Student: The target is a carbonic anhydrase from Chloroflexota, with this sequence: MSKQQLPVIHCDALVVHCMDYRLQKFIQPWITVRFGYDNFDIISLAGAVHDYEMILKYVQMAVQIHNIGTVCLINHEDCRSYGKEGTYKRHKHDLQDAQNKIKALFPHLKVETFFLHLDGTFEPIS

The starting binder is an antibody Fv: VH: DVQLQESGPSLVKPSQTLSLTCSVTGDSSTFNLYSWIRKFPGNRLEYMGYVNSLGYTDYNPSLKSRISITRDTSKNQYYLDLNSVTTEDTATYYCANLFKPYWGQGTLVTVSA VL: DIVLTQSPATLSVTPGNSVSLSCRASQSVDITVHWYQQKSHESPRLLIKYNDDLESGIPSRFSGSGSGTDFTLSINSVETEDFGMYFCQQQNEVPFTFGGGTKLEIK

Computed backbone of the complex, before any changes:
């Protein structure tokens, strides 16, 4: 009995962002322009990388199911999940920490990080 | 409470393989990465490589031809094999998770004829 | 490989005085520099992560500053328990290199 080749199911990216309703008008068009229709998974959760362990489970799932090549992490200004600790510096540290950890766990992934301002500016974090 | 303990021979002859074990207790995390680091007699630290809980490895290019890092998830143990050792491989060897971080106590390995 | 150069190699200080330890990277590591302390016969202990984020349980007399290629660990009012080796480490890219260390000793 010969082994059949299974079809490859693929999208390019997983995008992780906050559920904050004020920002979806910026996030949804931006993701679509960046990755294209039908070409990305989305996780919308409170605080985005603030819940790092949950994000990891979905990164693994997207790799296994959709063979993604890119993870895009988006934190934002005035995040209520962070509360008073949600300074720009804290967000930058958390994004870079998540990036470094994910790259070490999934060495084949490109990990992009952004800080989204309330005015709709996507600031790259490197 | 996470504990890391290195074990293995304290003396290895030149040209042989240095083999060490890192035993991990108290770590229930699903996603882990364990590294080997060594400290030479001049207090210089060298990152050797890692293996993660998903089976990926990375090795310092300076050691790439001689090093193998493996794991046994059922025993929660991580292994270092360093082939073709010389006296320059004499060092204190640590296992660590550099991202938490957690460090073992270290074990001195002397390479001598 | 990213080379981290620490200076001075040895720093002698009287307890109560303040010191600064330098770490210079051969190329930018942005802020992904960690500082460790290692006392004799002990494992390295993380003091500061990501340049300036003080690890939980570490005294506030320790602080970090810098970015890109130049990083500094400052110890305000050195205490006798602070003597030992100090290493910077970059975790921006593999291999995760360490600096050569600075020995902090009593004057």
């Amino acid at each position: 009995m010969s082994k059949q080749q299974l079809p490859v199911i693929h999208c390019d990216a997983l995008v992780v962002h906050c559920m904050d309703y004020r920002l979806q008008k910026f996030i949804q068009p931006w993701i679509t322009v960046r990755f294209g229709y039908d070409n990305f998974d989305i996780i919308s959760l409170a605080g985005a990388v603030h819940d790092y362990e949950m994000i990891l489970k979905y990164v693994q799932m997207a790799v296994q199911i959709h063979n993604i090549g890119t993870v895009c992490l988006i934190n934002h200004e005035d995040c209520r999940s962070y509360g008073k600790e949600g300074t720009y510096k804290r967000h930058k540290h958390d994004l870079q920490d998540a990036q470094n950890k994910i790259k070490a766990l999934f060495p084949h992934l490109k990990v992009e990080t952004f800080f989204l301002h309330l005015d709709g500016t996507f600031e790259p974090i490197s | 409470d996470v504990q890391l303990q290195e074990s293995g021979p304290s003396l290895v002859k030149p040209s042989q393989t240095l083999s060490l074990t890192c035993s991990v207790t108290g770590d229930s995390s699903t996603f882990n990465l364990y590294s080997w680091i060594r400290k030479f007699p001049g207090n210089r630290l060298e990152y050797m490589g890692y293996v993660n809980s998903l089976g990926y490895t990375d090795y310092n290019p300076s050691l790439k031809s001689r090093i193998s890092i493996t794991r046994d998830t059922s025993k929660n143990q991580y292994y270092l094999d360093l082939n073709s050792v010389t006296t320059e491989d004499t060092a204190t060897y640590y296992c660590a998770n550099l991202f938490k971080p957690y460090w073992g106590q270290g074990t001195l390995v002397t390479v001598s004829a | 490989d990213i080379v981290l150069t620490q200076s001075p190699a040895t720093l002698s200080v009287t307890p109560g005085n303040s010191v600064s330890l330098s770490c210079r990277a051969s190329q930018s590591v942005d802020i992904t520099v960690h500082w460790y302390q290692q006392k004799s016969h002990e494992s390295p202990r993380l003091l500061i992560k990501y340049n300036d984020d003080l690890e939980s349980g570490i005294p506030s007399r320790f602080s970090g500053s810098g970015s890109g290629t130049d990083f500094t660990l400052s110890i305000n009012s050195v205490e006798t328990e602070d003597f030992g080796m100090y290493f910077c480490q970059q975790q921006n890219e593999v291999p995760f290199t360490f600096g050569g260390g600075t020995k902090l000793e009593i004057k």

How does it sit on the target?

Tutor: Every structure and effect here is computed, from models judged at the interface, and none is measured. H: and L: mark the binder's heavy and light chains, target residues have no prefix, and numbering runs sequentially along each chain.

The site is mostly helical. The light chain meets a polar stretch from Lys89 to Asn100. The heavy chain surrounds the more hydrophobic helix end at Ala104 and Leu105 and the loop that follows, while H:Phe31 reaches across to Leu56, Lys57 and Gln60.

Student: Does H:Asn52Trp do anything to binding at all?

Tutor: Yes, it greatly weakens predicted binding. H:Asn52, in CDR-H2, hydrogen-bonds to the backbone of Ala104 and Leu105 and rests against Leu105. The mutant has no reliable modelled placement. A bulky indole probably cannot fit there or reproduce the small amide's bonds.

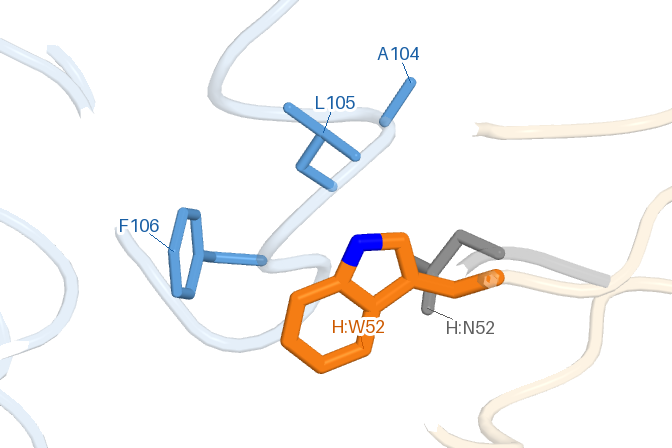
H:Asn52Trp is overlaid on the parent's pose near Ala104, Leu105 and Phe106, with the old side chain gray, the new one orange and target residues blue. These views use one predicted model apiece and draw its polar contacts as dashes; the text follows the consensus of the predictions, so the two can differ.

Student: Does L:Ile31Tyr/L:Thr32Leu/L:Gln91Ser show enhanced affinity over the parent sequence?

Tutor: No, predicted affinity is sharply diminished. In the parent, L:Ile31 in CDR-L1 lies against Gln96, while L:Thr32 and L:Gln91 only graze Asn100. The mutant cannot be placed with confidence. Two larger side chains may crowd the helix, but no single substitution can be blamed.

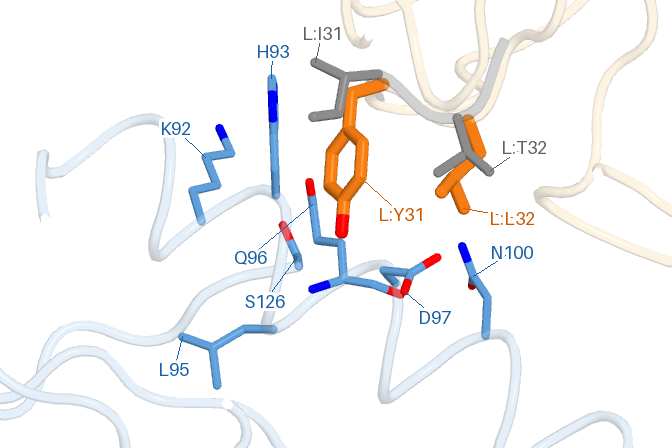
L:Ile31Tyr and L:Thr32Leu are overlaid on the parent's pose near Lys92, His93, Gln96 and Asn100.

Student: Is binding lost with L:Tyr50Trp?

Tutor: Yes, modelled binding declines steeply. This CDR-L2 tyrosine lies against Gln96 and Asp97 and hydrogen-bonds to Asp97 and Asn100. With tryptophan, no dependable pose emerges. It is still aromatic, but larger and without the hydroxyl, which likely suits this polar patch poorly.

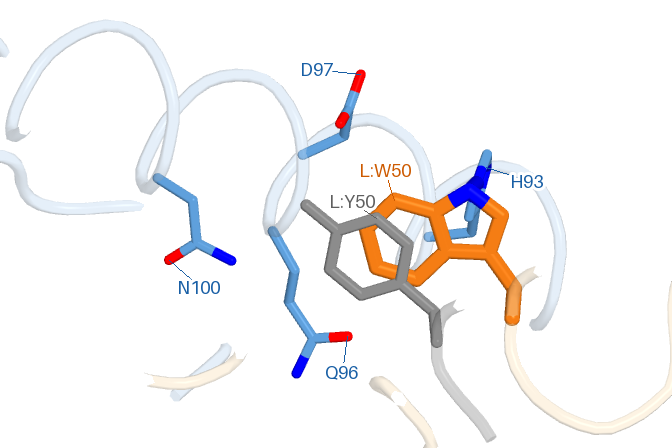
L:Tyr50Trp is shown with His93, Gln96, Asp97 and Asn100.

Student: Does H:Tyr56Asn affect binding at all?

Tutor: Yes, it is predicted to weaken it severely. H:Tyr56 in CDR-H2 covers Pro107 and His108, and the mutant's placement is uncertain. Aromatic rings sit well against proline, and asparagine probably offers too little surface to do the same.

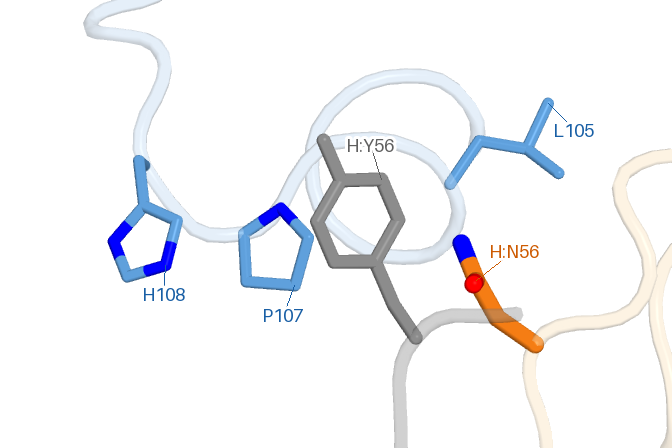
H:Tyr56Asn is shown with Leu105, Pro107 and His108.

Student: Is affinity enhanced in H:Tyr50Leu/H:Phe99Tyr/L:Tyr50Gln?

Tutor: No, computed affinity is greatly diminished. In the parent, H:Tyr50 touches Ala104 and bonds to its backbone, H:Phe99 rests on Asn100, Lys101 and Ala104, and L:Tyr50 bonds to Asp97 and Asn100. The mutant has no convincing pose. Removing two hydrogen-bonding rings is plausibly costly, though the three effects cannot be separated here.

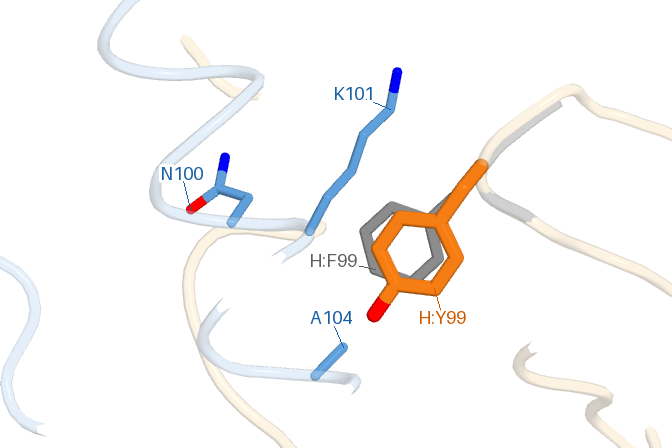
H:Phe99Tyr is overlaid on the parent's pose near Asn100, Lys101 and Ala104.

Student: Is binding lost with L:Gln91Asn?

Tutor: No, the prediction is a gain. This CDR-L3 residue only brushes Asn100 before and after, and the contact changes lie elsewhere. L:Asp30 gains a salt bridge with Lys92 and a hydrogen bond to Ser126, while L:Tyr50 meets His93 but loses its bond to Asn100. The shorter amide may let the light chain settle differently. This mutant becomes the parent sequence.

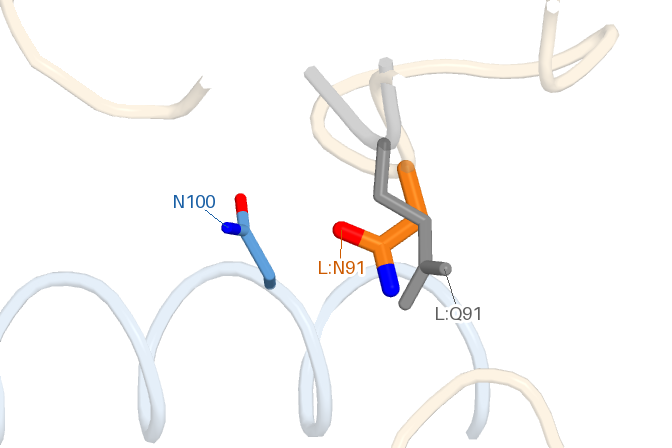
L:Gln91Asn is shown with Asn100.

Student: Does L:Thr32Ser do anything to binding?

Tutor: Yes, it strengthens predicted binding. In the current parent, L:Thr32 leans on Gln96, whereas serine hydrogen-bonds to Asn100. L:Tyr50 and L:Asn91 also gain bonds to Asn100, although L:Asp30 loses those to Gln96 and Ser126. Dropping the methyl while keeping the hydroxyl seems to let polar groups gather around Asn100. The substitution is carried forward.

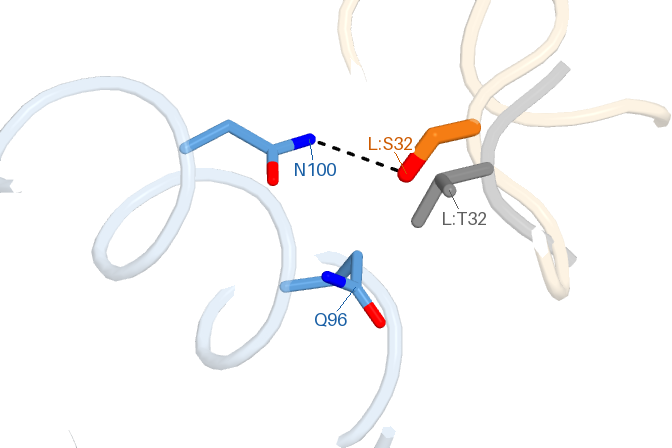
L:Thr32Ser is shown with Gln96 and Asn100.

Student: Does H:Phe31Tyr/H:Leu33Val/H:Leu54Phe show higher affinity than the parent sequence?

Tutor: Yes, expected affinity is enhanced. In CDR-H1, H:Tyr31 keeps contact with Leu56, Gln60 and Leu105, gives up Lys57 and adds a hydrogen bond to Gln60. H:Val33 touches Leu105 as well as Ala104. In CDR-H2, H:Phe54 reaches Gln60 and Leu105 in addition to Phe106. Fuller hydrophobic packing around Leu105 may explain the gain, but the credit belongs to the set. All three join the parent sequence.

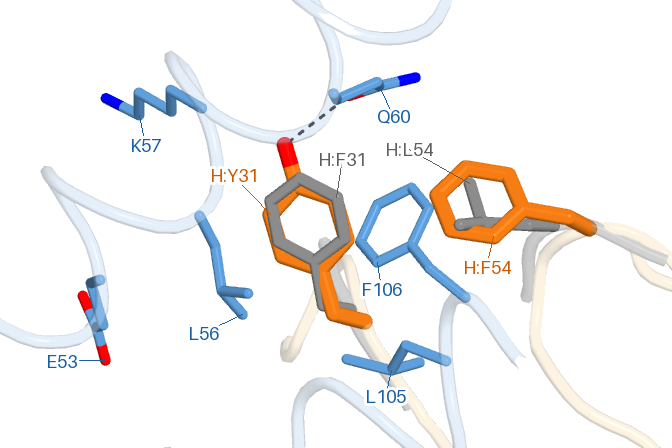
H:Phe31Tyr and H:Leu54Phe are shown with Leu56, Lys57, Gln60, Leu105 and Phe106.

Student: Is binding lost with H:Pro101Gly?

Tutor: No, it is roughly preserved in the prediction. Neither residue at this CDR-H3 position makes lasting contact with the target, which may be why the more flexible glycine is tolerated. The salt bridge between L:Asp52 and Lys89 disappears without evident cost. The parent keeps proline.

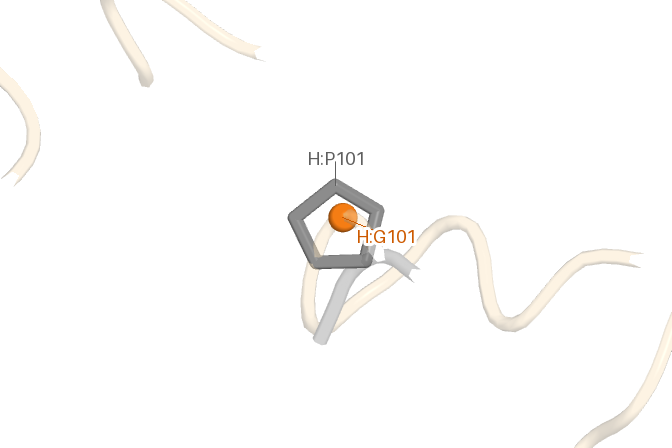
H:Pro101Gly is shown, with no target residue near enough to draw.

Student: Does L:Glu93Asp change binding at all?

Tutor: Not really, it is predicted to be neutral. The CDR-L3 glutamate has no consistent target contact, while aspartate forms a salt bridge with Lys103. Surface charge pairs often barely repay the cost of shedding water, which may apply here. The substitution is not kept.

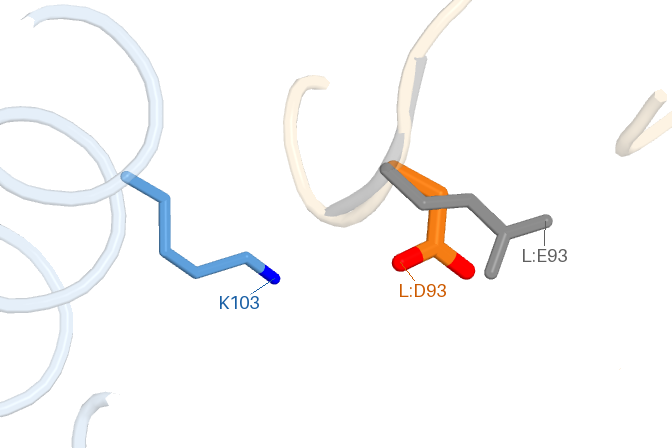
L:Glu93Asp is shown with Lys103.

Student: Does the H:Lys100Glu mutant show enhanced affinity?

Tutor: No, modelled affinity is comparable. The CDR-H3 lysine has no stable partner on the target, and glutamate pairs with Lys101. Reversing the charge complements that lysine, but water may compete well for both groups. The parent sequence stays as it is.

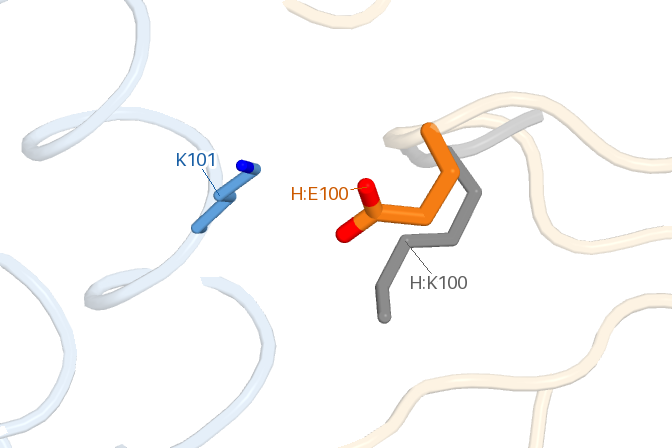
H:Lys100Glu is shown with Lys101.

Student: Is binding lost with H:Phe99Tyr alone?

Tutor: Yes, predicted binding declines sharply. Either ring at this CDR-H3 position lies against Asn100, Lys101 and Ala104. Elsewhere, L:Ile31 loses contact with His93, and a backbone hydrogen bond between L:Asn92 and Lys103 disappears. The added hydroxyl may be awkward to bury or may nudge the light chain, but the contacts do not fully explain so large a drop. Phenylalanine stays.

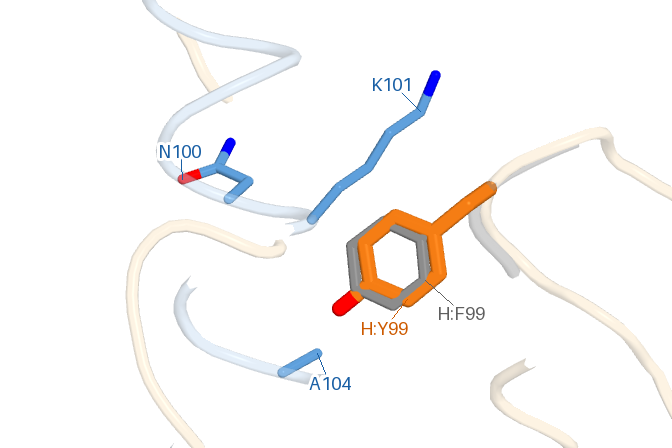
H:Phe99Tyr is shown with Asn100, Lys101 and Ala104.

Student: Does H:Tyr31Gly do anything to binding?

Tutor: Not really, the computed effect is about neutral. Tyrosine contacts Leu56, Gln60 and Leu105 and bonds to Gln60, whereas glycine scarcely reaches the two leucines. The contacts don't explain this tolerance, but the ring appears dispensable in this parent. Glycine brings no gain, so tyrosine remains.

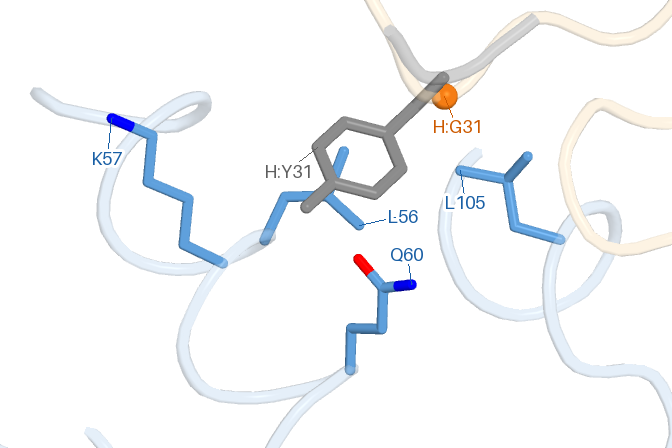
H:Tyr31Gly is shown with Leu56, Lys57, Gln60 and Leu105.

Student: Does L:Ile31Phe/L:Ser32Thr/L:Tyr50Ile improve affinity over the parent sequence?

Tutor: No, predicted affinity is diminished. L:Ile31 sits against Lys92, His93 and Gln96, while phenylalanine only skims Lys92 and Gln96. L:Ser32 bonds to Gln96 and Asn100 in this parent, and threonine makes neither bond. L:Ile50 keeps the tyrosine's packing but loses its hydrogen bonds with His93, Asp97 and Asn100. The thinner polar network is a likely cause, though each substitution's share is unknown. None is kept.

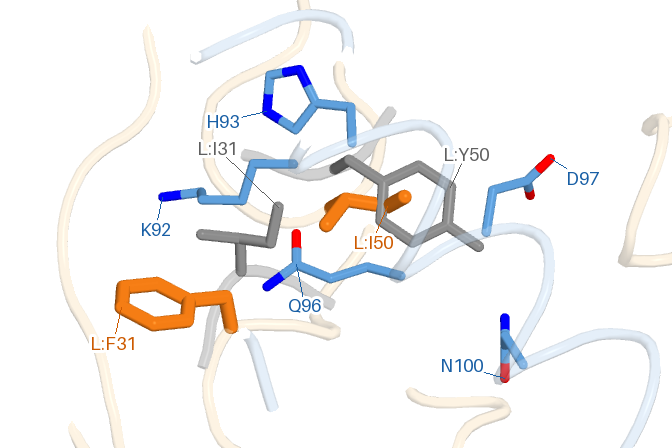
L:Tyr50Ile and L:Ile31Phe are shown with Lys92, His93, Gln96, Asp97 and Asn100.

Student: Which design comes out best overall?

Tutor: The one carrying H:Phe31Tyr/H:Leu33Val/H:Leu54Phe/L:Thr32Ser/L:Gln91Asn. Its predicted binding is far better than the starting design's, and its interface is modelled with confidence. Its sequence is: VH: DVQLQESGPSLVKPSQTLSLTCSVTGDSSTYNVYSWIRKFPGNRLEYMGYVNSFGYTDYNPSLKSRISITRDTSKNQYYLDLNSVTTEDTATYYCANLFKPYWGQGTLVTVSA VL: DIVLTQSPATLSVTPGNSVSLSCRASQSVDISVHWYQQKSHESPRLLIKYNDDLESGIPSRFSGSGSGTDFTLSINSVETEDFGMYFCQQNNEVPFTFGGGTKLEIK

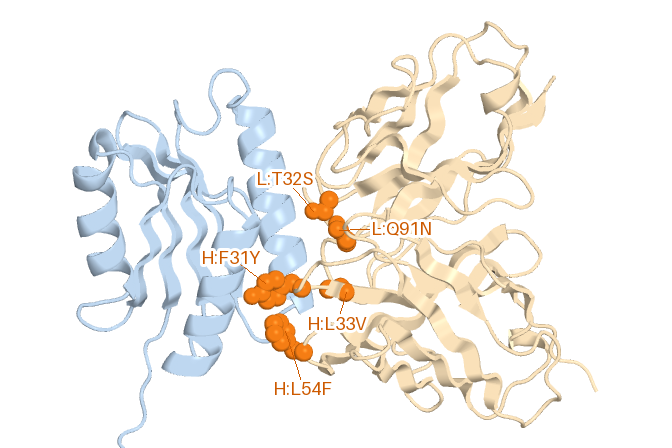
The whole final complex shows the target in pale blue and the binder in pale orange, with side chains that differ from the start as orange spheres.

Student: So what does this target want from a binder?

Tutor: Around Ala104 and the following loop, the predictions favor a small amide at H:52 to bond with the backbone, an aromatic ring at H:56 against Pro107, and phenylalanine at H:99. H:Tyr50 also bonds to that backbone, though it is never changed alone. H:Tyr31, H:Val33 and H:Phe54 help as a group around Leu105, although H:31 tolerates glycine.

Along the polar stretch, they favor hydrogen bonds centered on Asn100, from tyrosine at L:50 and short polar side chains at L:32 and L:91, namely serine and asparagine.

They disfavor tryptophan at H:52 or L:50, asparagine at H:56 and an added hydroxyl at H:99. Combinations that enlarge L:31 and L:32 also fare poorly. New salt bridges to Lys101 or Lys103 bring no predicted benefit, so close fit appears to matter more here than extra charge pairs.